# An antibody Fv against peptidyl-tRNA hydrolase

The surface covered by this antibody Fv comprised one face of a helix, the loop that followed it and nearby parts of the fold, mixing acidic, polar and hydrophobic side chains. The target was a peptidyl-tRNA hydrolase from Bacteroidota, possibly a single domain of it. All structures and binding outcomes described here were computed, and none was measured.

Target sequence: MANNEPKQVLVWRADLRNSNGQKVRTGKIAAQLAHASLGAILNYNLCDYTKLPTPVRQWLEGRFTKICVSVDSEHELLEIYNKAIQTGINVKLIKDAGLTEFNGVPTLTCLCLGPDYPSVIDPITSHLRLL

Starting design: VH: EVQLQESGPSLVKPSQTLSLTCSVTGDSVARGAWSWIRKFPGNKLEYMGYINYAGSTYYHPSLKSRISITRDTSKNQYYLQLNSVTTEDTATYYCASGSLDVWGAGTTVTVSS VL: DIVLTQSPATLSVTPGDSVSLSCRASQSIVQFLHWYQQKSHESPRLLIKYAKYLTSGIPSRFSGSGSGTDFTLSINSVETEDFGMYFCQQSPSGSWTFGGGTKLEIK

Folding the sequences together gives this model.
Amino acid sequence: MANNEPKQVLVWRADLRNSNGQKVRTGKIAAQLAHASLGAILNYNLCDYTKLPTPVRQWLEGRFTKICVSVDSEHELLEIYNKAIQTGINVKLIKDAGLTEFNGVPTLTCLCLGPDYPSVIDPITSHLRLL
Amino acid sequence: EVQLQESGPSLVKPSQTLSLTCSVTGDSVARGAWSWIRKFPGNKLEYMGYINYAGSTYYHPSLKSRISITRDTSKNQYYLQLNSVTTEDTATYYCASGSLDVWGAGTTVTVSS
Amino acid sequence: DIVLTQSPATLSVTPGDSVSLSCRASQSIVQFLHWYQQKSHESPRLLIKYAKYLTSGIPSRFSGSGSGTDFTLSINSVETEDFGMYFCQQSPSGSWTFGGGTKLEIK
């Protein structure tokens, strides 16, 4: 039952609150996660398909599998990002300008890991709660 | 609790290879990343490189032609090899976790004829 | 390569003084700046991660601030055990680099 299918893992900051003290609206969360997913794949030169790493090419030819998980602080998000950088995993960190939801304060909101195999990503994210 | 301990020779002759071992307890070298750092006389620190859970390595560009980091997951150890040493490689060598929050005690290596 | 420049090289103070140590990066490293203390005959000790997050077990008189290129480690009311070397270190660059250090010594 082991699934070797490449995936992206998206990590959202579930602690974020808007200027009214409420959870961030679902549409904003969706847009931010879409930004992270797109930003991560655009780290690669997609015009040179033959030089893409195998899991990236497999992901592009498949179902675009994504798993969304959450953390509860900026510190936890930075730990995930730093671990990915230190281990050579493709990652894109999103910093929102804060103009619409965060009182104009630039805010780290989410990141995307991969696409890559579960064996590469899971050591970093498998303990995180599904979104 | 994660603990790291360096071991190896304290004296190495110029042009030889420096070989050090880091023994890890409280975690597995098969997970995360594991680093080597050195401190020169005069208190300058240099990050040397790491090996990660996938066996991939990163090396500081100034050392890339001479350095090798390897591991043995069955012994829960990882290793530093530095080839063609000179007196300028005299330093205290540290192993550390990949986030550099847990460090070994350090081992001083002198390169001298 | 990202160069981290620490200033001053040496800072002489009396216990009870409050001090600030500077670390400047040659280009933006966002918040990926960490601070270490190293006392004589000891290994480096992580004080602060990501510019401002105090590590467990570190006294609250230590704090960090900054982002981008300019970073500060502050010690409110220096104690005798605080004397030693302080290093900044950045982590998102491909070359992981340390600053040259600041020596905090008794006046």

Numbering is sequential along each chain. Binder residues are labelled heavy or light, and unlabelled residues belong to the target. Initially, the light chain lay along the helix from E74 to Q86, while the heavy chain covered its end at Q86 and T87 and reached V120. Each mutant was made from and compared with the template, the best design up to that point.

## Heavy Y50->D/N52->D

Predicted affinity following heavy Y50->D/N52->D turned out lower. In CDR-H2, heavy Y50 and heavy N52 had rested against Q86 and T87, respectively, and hydrogen-bonded to their backbones. The mutant could not be placed reliably. Aspartates are poor hydrogen-bond donors and may have been ill suited to the carbonyls at a helix end, although the mutations were not separated.

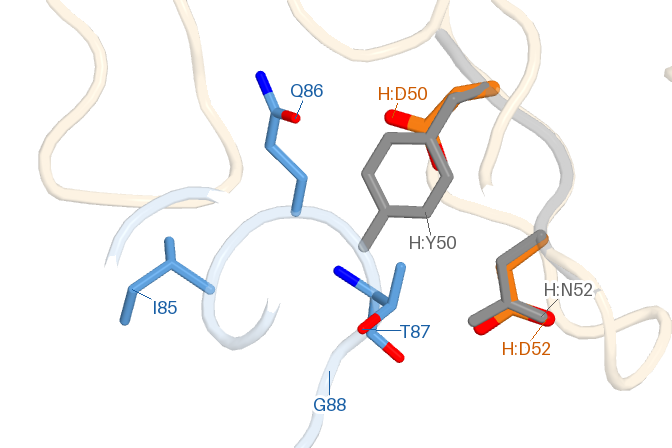
Heavy Y50->D/N52->D laid onto the template's pose near target I85 to G88, with old side chains gray, new ones orange and target residues blue. The close-ups each come from a single predicted structure, whose polar contacts are dashed; only those that persist from model to model count as bonds in the text.

## Light Q31->K/F32->L/T55->V/S95->P

The short version for light Q31->K/F32->L/T55->V/S95->P was that much better binding was likely. In CDR-L1, light K31 formed a salt bridge with E74 in place of a hydrogen bond. Light L32 kept the contact with L93 but gave up those with L78 and Y81. Light positions 55 and 95 had no lasting target contact before or after.

The pose also shifted. Heavy A33 gained backbone-to-backbone hydrogen bonds with Q86 and T87, heavy N52 moved its bond to G88, and heavy Y50 left Q86. The improvement may have reflected this reseating, and no single mutation could be credited. This mutant became the template.

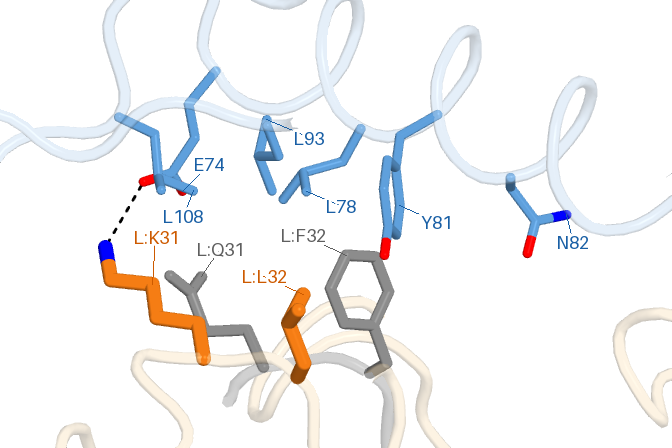
Light F32->L and Q31->K with target E74, L78, Y81 and L93.

## Heavy Y53->F with light Y50->F/K52->Y/Y53->P

The modelled grip of the heavy Y53->F, light Y50->F/K52->Y/Y53->P mutant was far looser than before, and its pose was uncertain. Heavy Y53 had hydrogen-bonded to D116. In CDR-L2, light Y50 had bonded to N82, while light K52 and light Y53 had both engaged E74. Removing the hydroxyls and the charge together plausibly cost too much polar anchoring.

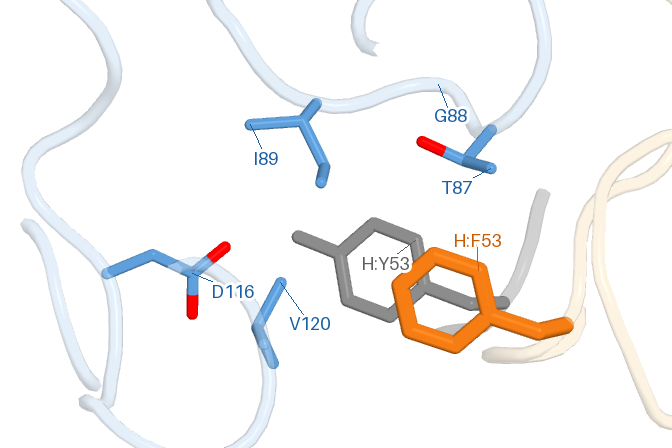
Heavy Y53->F with target T87, G88, I89, D116 and V120.

## Heavy Y53->M

Modeling suggested that, upon heavy Y53->M, the binder lost much of its affinity, and no dependable pose emerged. The tyrosine ring had lain against T87, G88, I89 and V120 while its hydroxyl reached D116. Methionine is hydrophobic but offers neither a flat ring nor a donor, so this single mutation implied that one or both mattered.

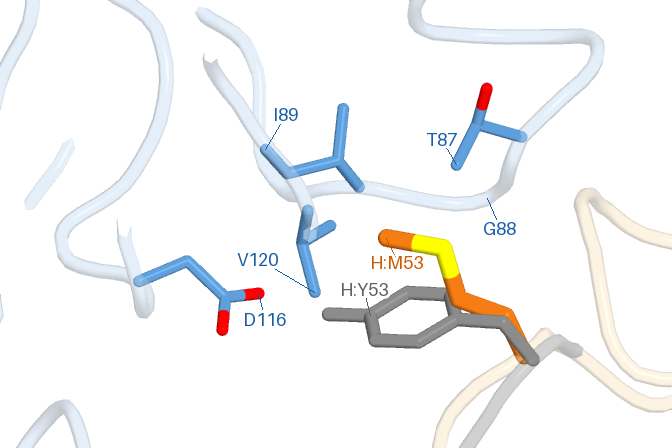
Heavy Y53->M laid onto the template's pose beside target I89, D116 and V120.

## Heavy G32->Y/A33->T/N52->T/Y53->H

Computed affinity after heavy G32->Y/A33->T/N52->T/Y53->H was much lower. Heavy Y32 pressed against Q86 and T87, which glycine had only grazed. Heavy T33 exchanged the T87 bond for one to the G88 backbone, while heavy T52 touched G88 without bonding. Heavy H53 kept V120 and bonded to the T87 backbone, but lost I89 and D116. Its shorter reach was one plausible cause among the combined changes.

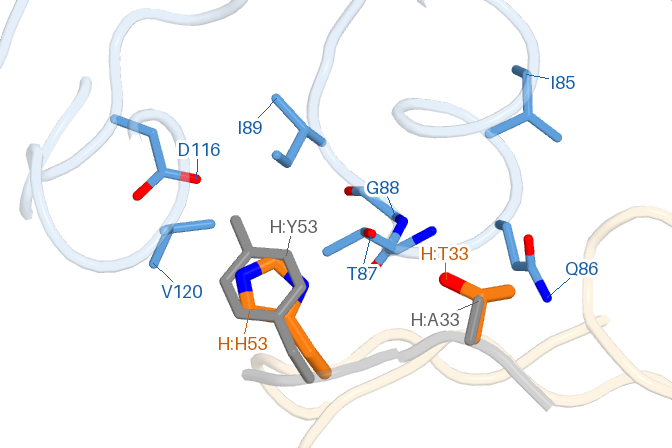
Heavy Y53->H and A33->T with target Q86, T87, G88, D116 and V120.

## Heavy R31->K/Y53->H

For heavy R31->K/Y53->H, the forecast was far worse binding, with no reliable placement. Heavy R31 in CDR-H1 had only brushed T87, and lysine preserved its charge. Suspicion therefore fell mainly on histidine, which probably could not span the distance to D116 as heavy Y53 had.

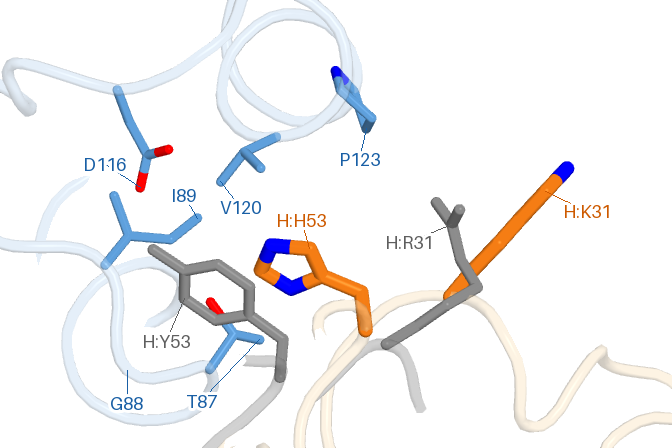
Heavy Y53->H and R31->K with target T87, I89, D116 and V120.

## Heavy Y53->H/S99->H with light V30->Y/Y53->Q

The heavy Y53->H/S99->H, light V30->Y/Y53->Q mutant was predicted to hold the target far more loosely. Besides heavy Y53, it replaced heavy S99, which had bonded to Q86, light V30, which had touched K95 and L108, and light Y53, which had met E74, H75 and L78. Losing tyrosines or crowding the smaller sites could each have contributed, but the pose was too uncertain to tell.

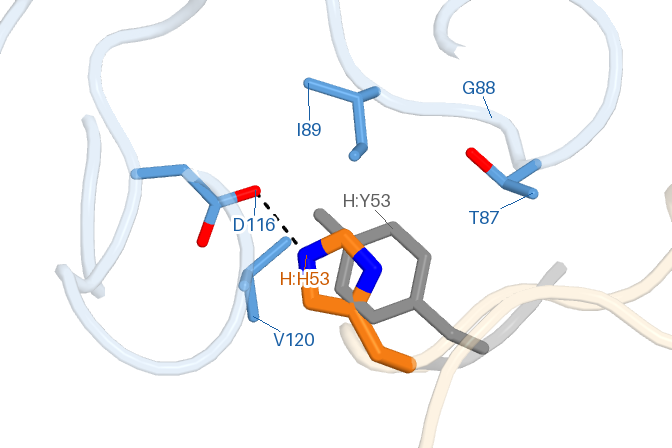
Heavy Y53->H with target T87, G88, I89, D116 and V120.

## Heavy R31->V with light Y53->I

Modeling indicated a large loss of affinity upon heavy R31->V with light Y53->I, and the complex was poorly defined. Light Y53 had covered H75 and L78 while hydrogen-bonding to E74, a bond that isoleucine cannot make. This seemed a likelier cause than the marginal contact of heavy R31 with T87, though neither mutation was tested alone.

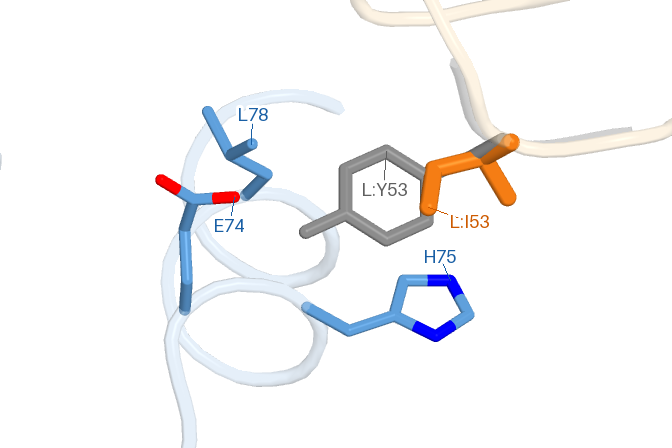
Light Y53->I laid onto the template's pose beside target E74, H75 and L78.

## Heavy R31->K/S99->N

Predicted affinity following heavy R31->K/S99->N turned out higher. Heavy K31 remained at the fringe of T87. In CDR-H3, heavy N99 gave up the serine's hydrogen bond to Q86 but lay against both I85 and Q86, while heavy A33 lost its bond to T87. Fuller coverage of the helix may have outweighed these losses, although the mutations were not separated. Both were carried into the new template.

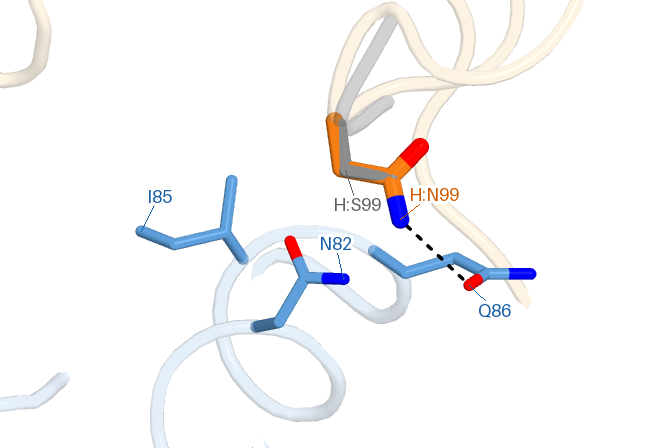
Heavy S99->N with target N82, I85 and Q86.

## Heavy G32->L

In short, heavy G32->L likely left binding unchanged. Leucine settled against Q86 and T87, heavy A33 regained its T87 bond, and heavy N99 bonded to N82. However, light K52 lost its salt bridge with E74, and light Y53 lost contact with L78. Gains at one end of the helix apparently offset losses at the other, and the template kept glycine.

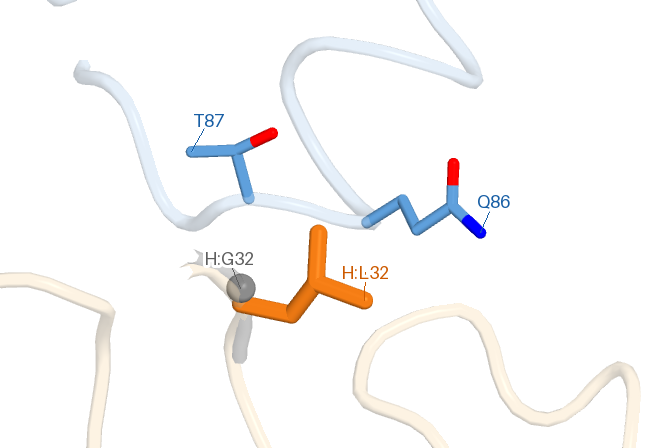
Heavy G32->L with target Q86 and T87.

## Light L32->I

The modelled grip of the light L32->I mutant was about as tight as before. Leucine had touched Y81 and L93 in this template, whereas isoleucine touched only L93. Either aliphatic shape seemed adequate for this hydrophobic patch, and leucine was retained.

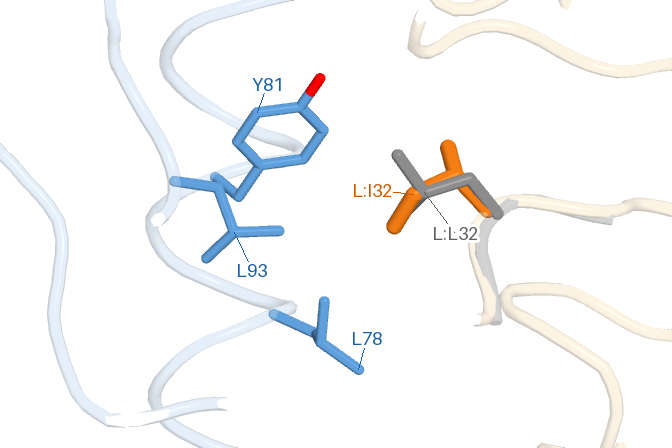
Light L32->I with target L78, Y81 and L93.

## Heavy N52->K

Modeling suggested that, upon heavy N52->K, the binder lost affinity. Lysine still touched G88 but lacked the asparagine's hydrogen bond to its backbone. A long, positively charged side chain may have fitted poorly so close to the loop, though the contacts alone did not establish the cause.

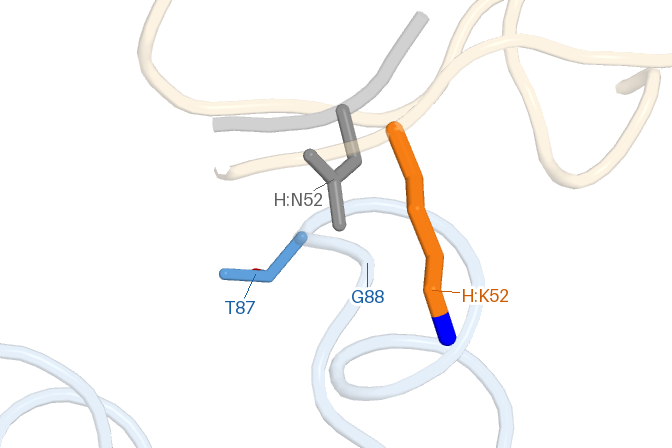
Heavy N52->K with target T87 and G88.

## Light P92->D

Computed affinity following light P92->D was higher. The proline in CDR-L3 had made no persistent target contact, whereas aspartate formed a salt bridge with K95 on a target strand. Heavy A33 also recovered its T87 bond. Since that bond had returned with heavy G32->L without net benefit, the new charge pair was the likelier explanation. This mutant became the template.

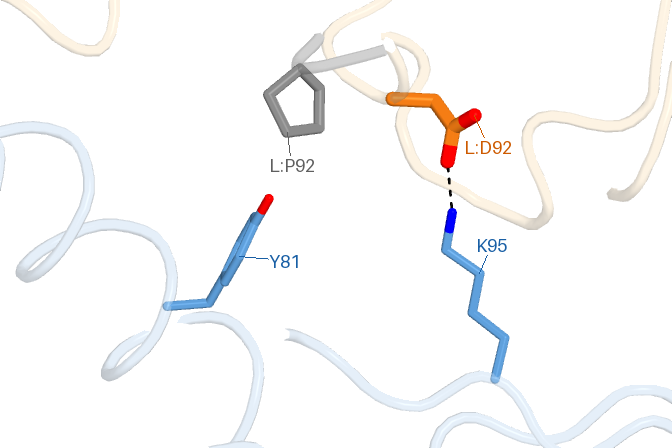
Light P92->D with target Y81 and K95.

## Heavy G32->R with light L32->E

The short version for heavy G32->R with light L32->E was that much worse binding was likely. No trustworthy pose was obtained. Light L32 had rested on L93, a hydrophobic partner unsuited to a carboxylate, and heavy G32 had lain just beside Q86 and T87. Both sites had tolerated an aliphatic replacement, so the cost of burying either new charge was a plausible cause.

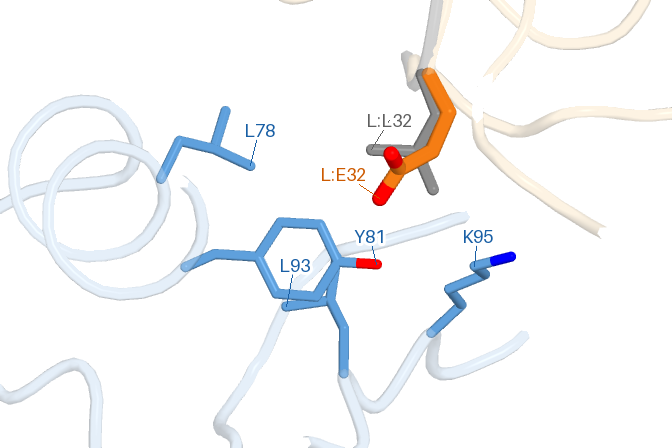
Light L32->E laid onto the template's pose beside target L78, Y81, L93 and K95.

## Light K31->Q

The light K31->Q mutant's predicted grip was neither appreciably tighter nor looser. Restoring glutamine turned the E74 salt bridge into a hydrogen bond, and light Q31 took over the L108 contact from light V30. A neutral donor thus appeared sufficient, suggesting that lysine alone had not driven the earlier large gain. The template kept lysine.

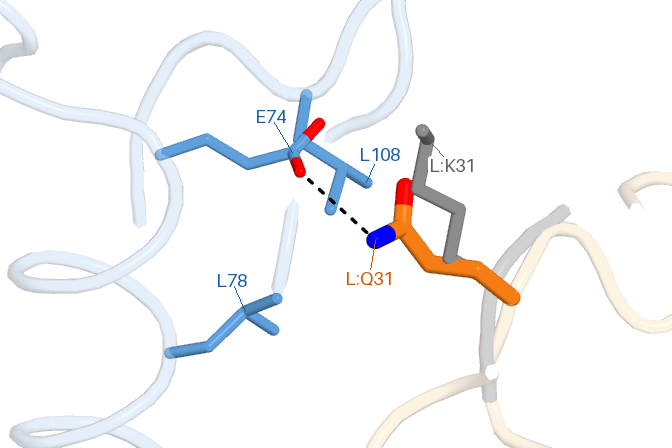
Light K31->Q with target E74, L78 and L108.

## Heavy N52->D

Modeling suggested that, upon heavy N52->D, the binder retained its affinity. Aspartate touched G88 without hydrogen-bonding to it, while heavy Y53 gained a backbone-to-backbone bond with T87. The G88 bond therefore seemed replaceable, and lysine's penalty more probably arose from its length or positive charge. The result also cast suspicion on heavy Y50->D in the first mutant, although that template had a different pose. Asparagine was kept.

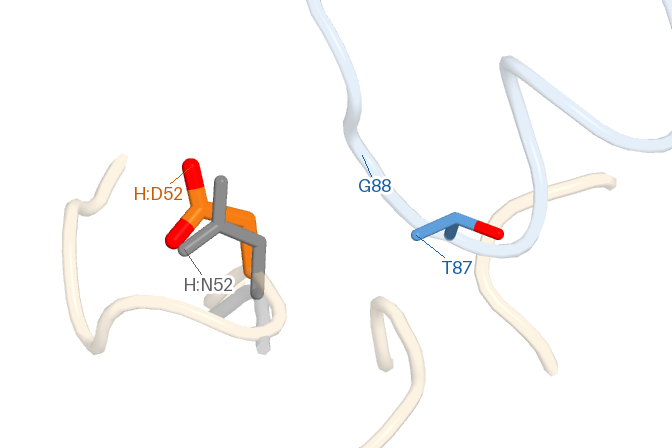
Heavy N52->D with target T87 and G88.

## Heavy Y53->Q with light K31->H

Predicted affinity following heavy Y53->Q with light K31->H turned out lower. Heavy Q53 touched T87 and bonded to it through the backbone, but lost G88, I89, D116 and V120, and heavy A33 lost its T87 bond. Light H31 hydrogen-bonded to E74 and touched L108, just as the tolerated glutamine had. The missing tyrosine was therefore the more probable cause.

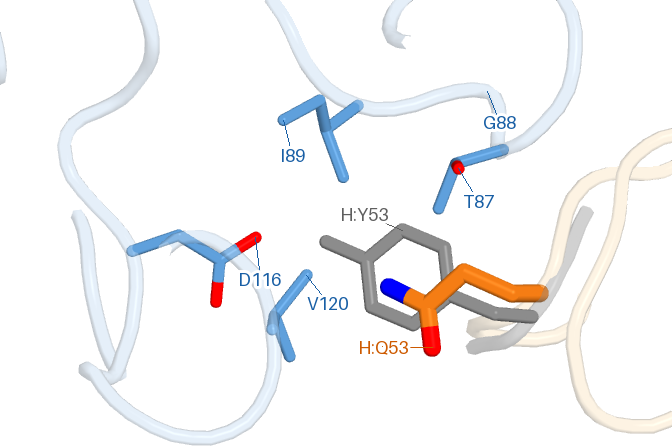
Heavy Y53->Q with target T87, G88, I89, D116 and V120.

## The resulting design

The best design overall carried heavy R31->K/S99->N and light Q31->K/F32->L/T55->V/P92->D/S95->P. It was predicted to bind far better than the starting Fv, with a confidently modelled interface.

Final design: VH: EVQLQESGPSLVKPSQTLSLTCSVTGDSVAKGAWSWIRKFPGNKLEYMGYINYAGSTYYHPSLKSRISITRDTSKNQYYLQLNSVTTEDTATYYCASGNLDVWGAGTTVTVSS VL: DIVLTQSPATLSVTPGDSVSLSCRASQSIVKLLHWYQQKSHESPRLLIKYAKYLVSGIPSRFSGSGSGTDFTLSINSVETEDFGMYFCQQSDSGPWTFGGGTKLEIK

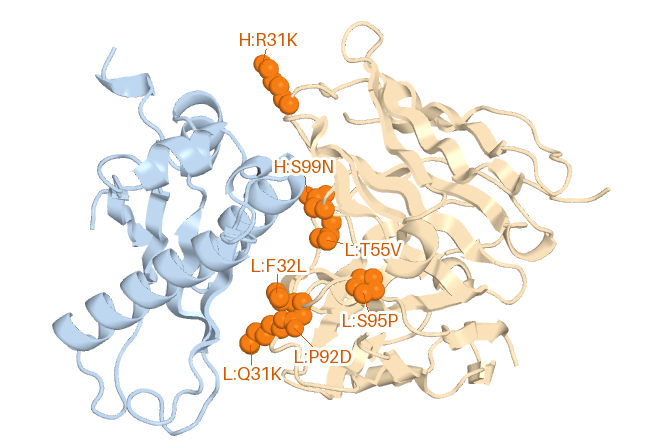
The final complex, with the target pale blue, the binder pale orange and side chains that differ from the start as orange spheres.

## What the target asked of a binder

The predictions favored tyrosine at heavy 53, with its ring against the T87 to I89 stretch and V120, and its hydroxyl on D116. Every mutant lacking it fared worse, although only methionine was tested alone. The neighbouring helix end was held by the backbones of heavy A33, G98 and N99, with the asparagine also covering N82, I85 and Q86. Heavy 52 accepted a short asparagine or aspartate beside G88.

On the light chain, the models favored an acid at position 92 opposite K95, an aliphatic residue at 32 against L93, and a donor at 31 for E74, charged or neutral. Light Y50 and light Y53 combined packing along the helix with hydrogen bonds to N82 and E74, respectively. They appeared worth keeping, though they were replaced only alongside other mutations.

The predictions argued against replacing heavy Y53 or placing lysine at heavy 52. Less certainly, they disfavored aspartate at heavy 50, loss of the CDR-L2 tyrosines, and charges at position 32 of either chain.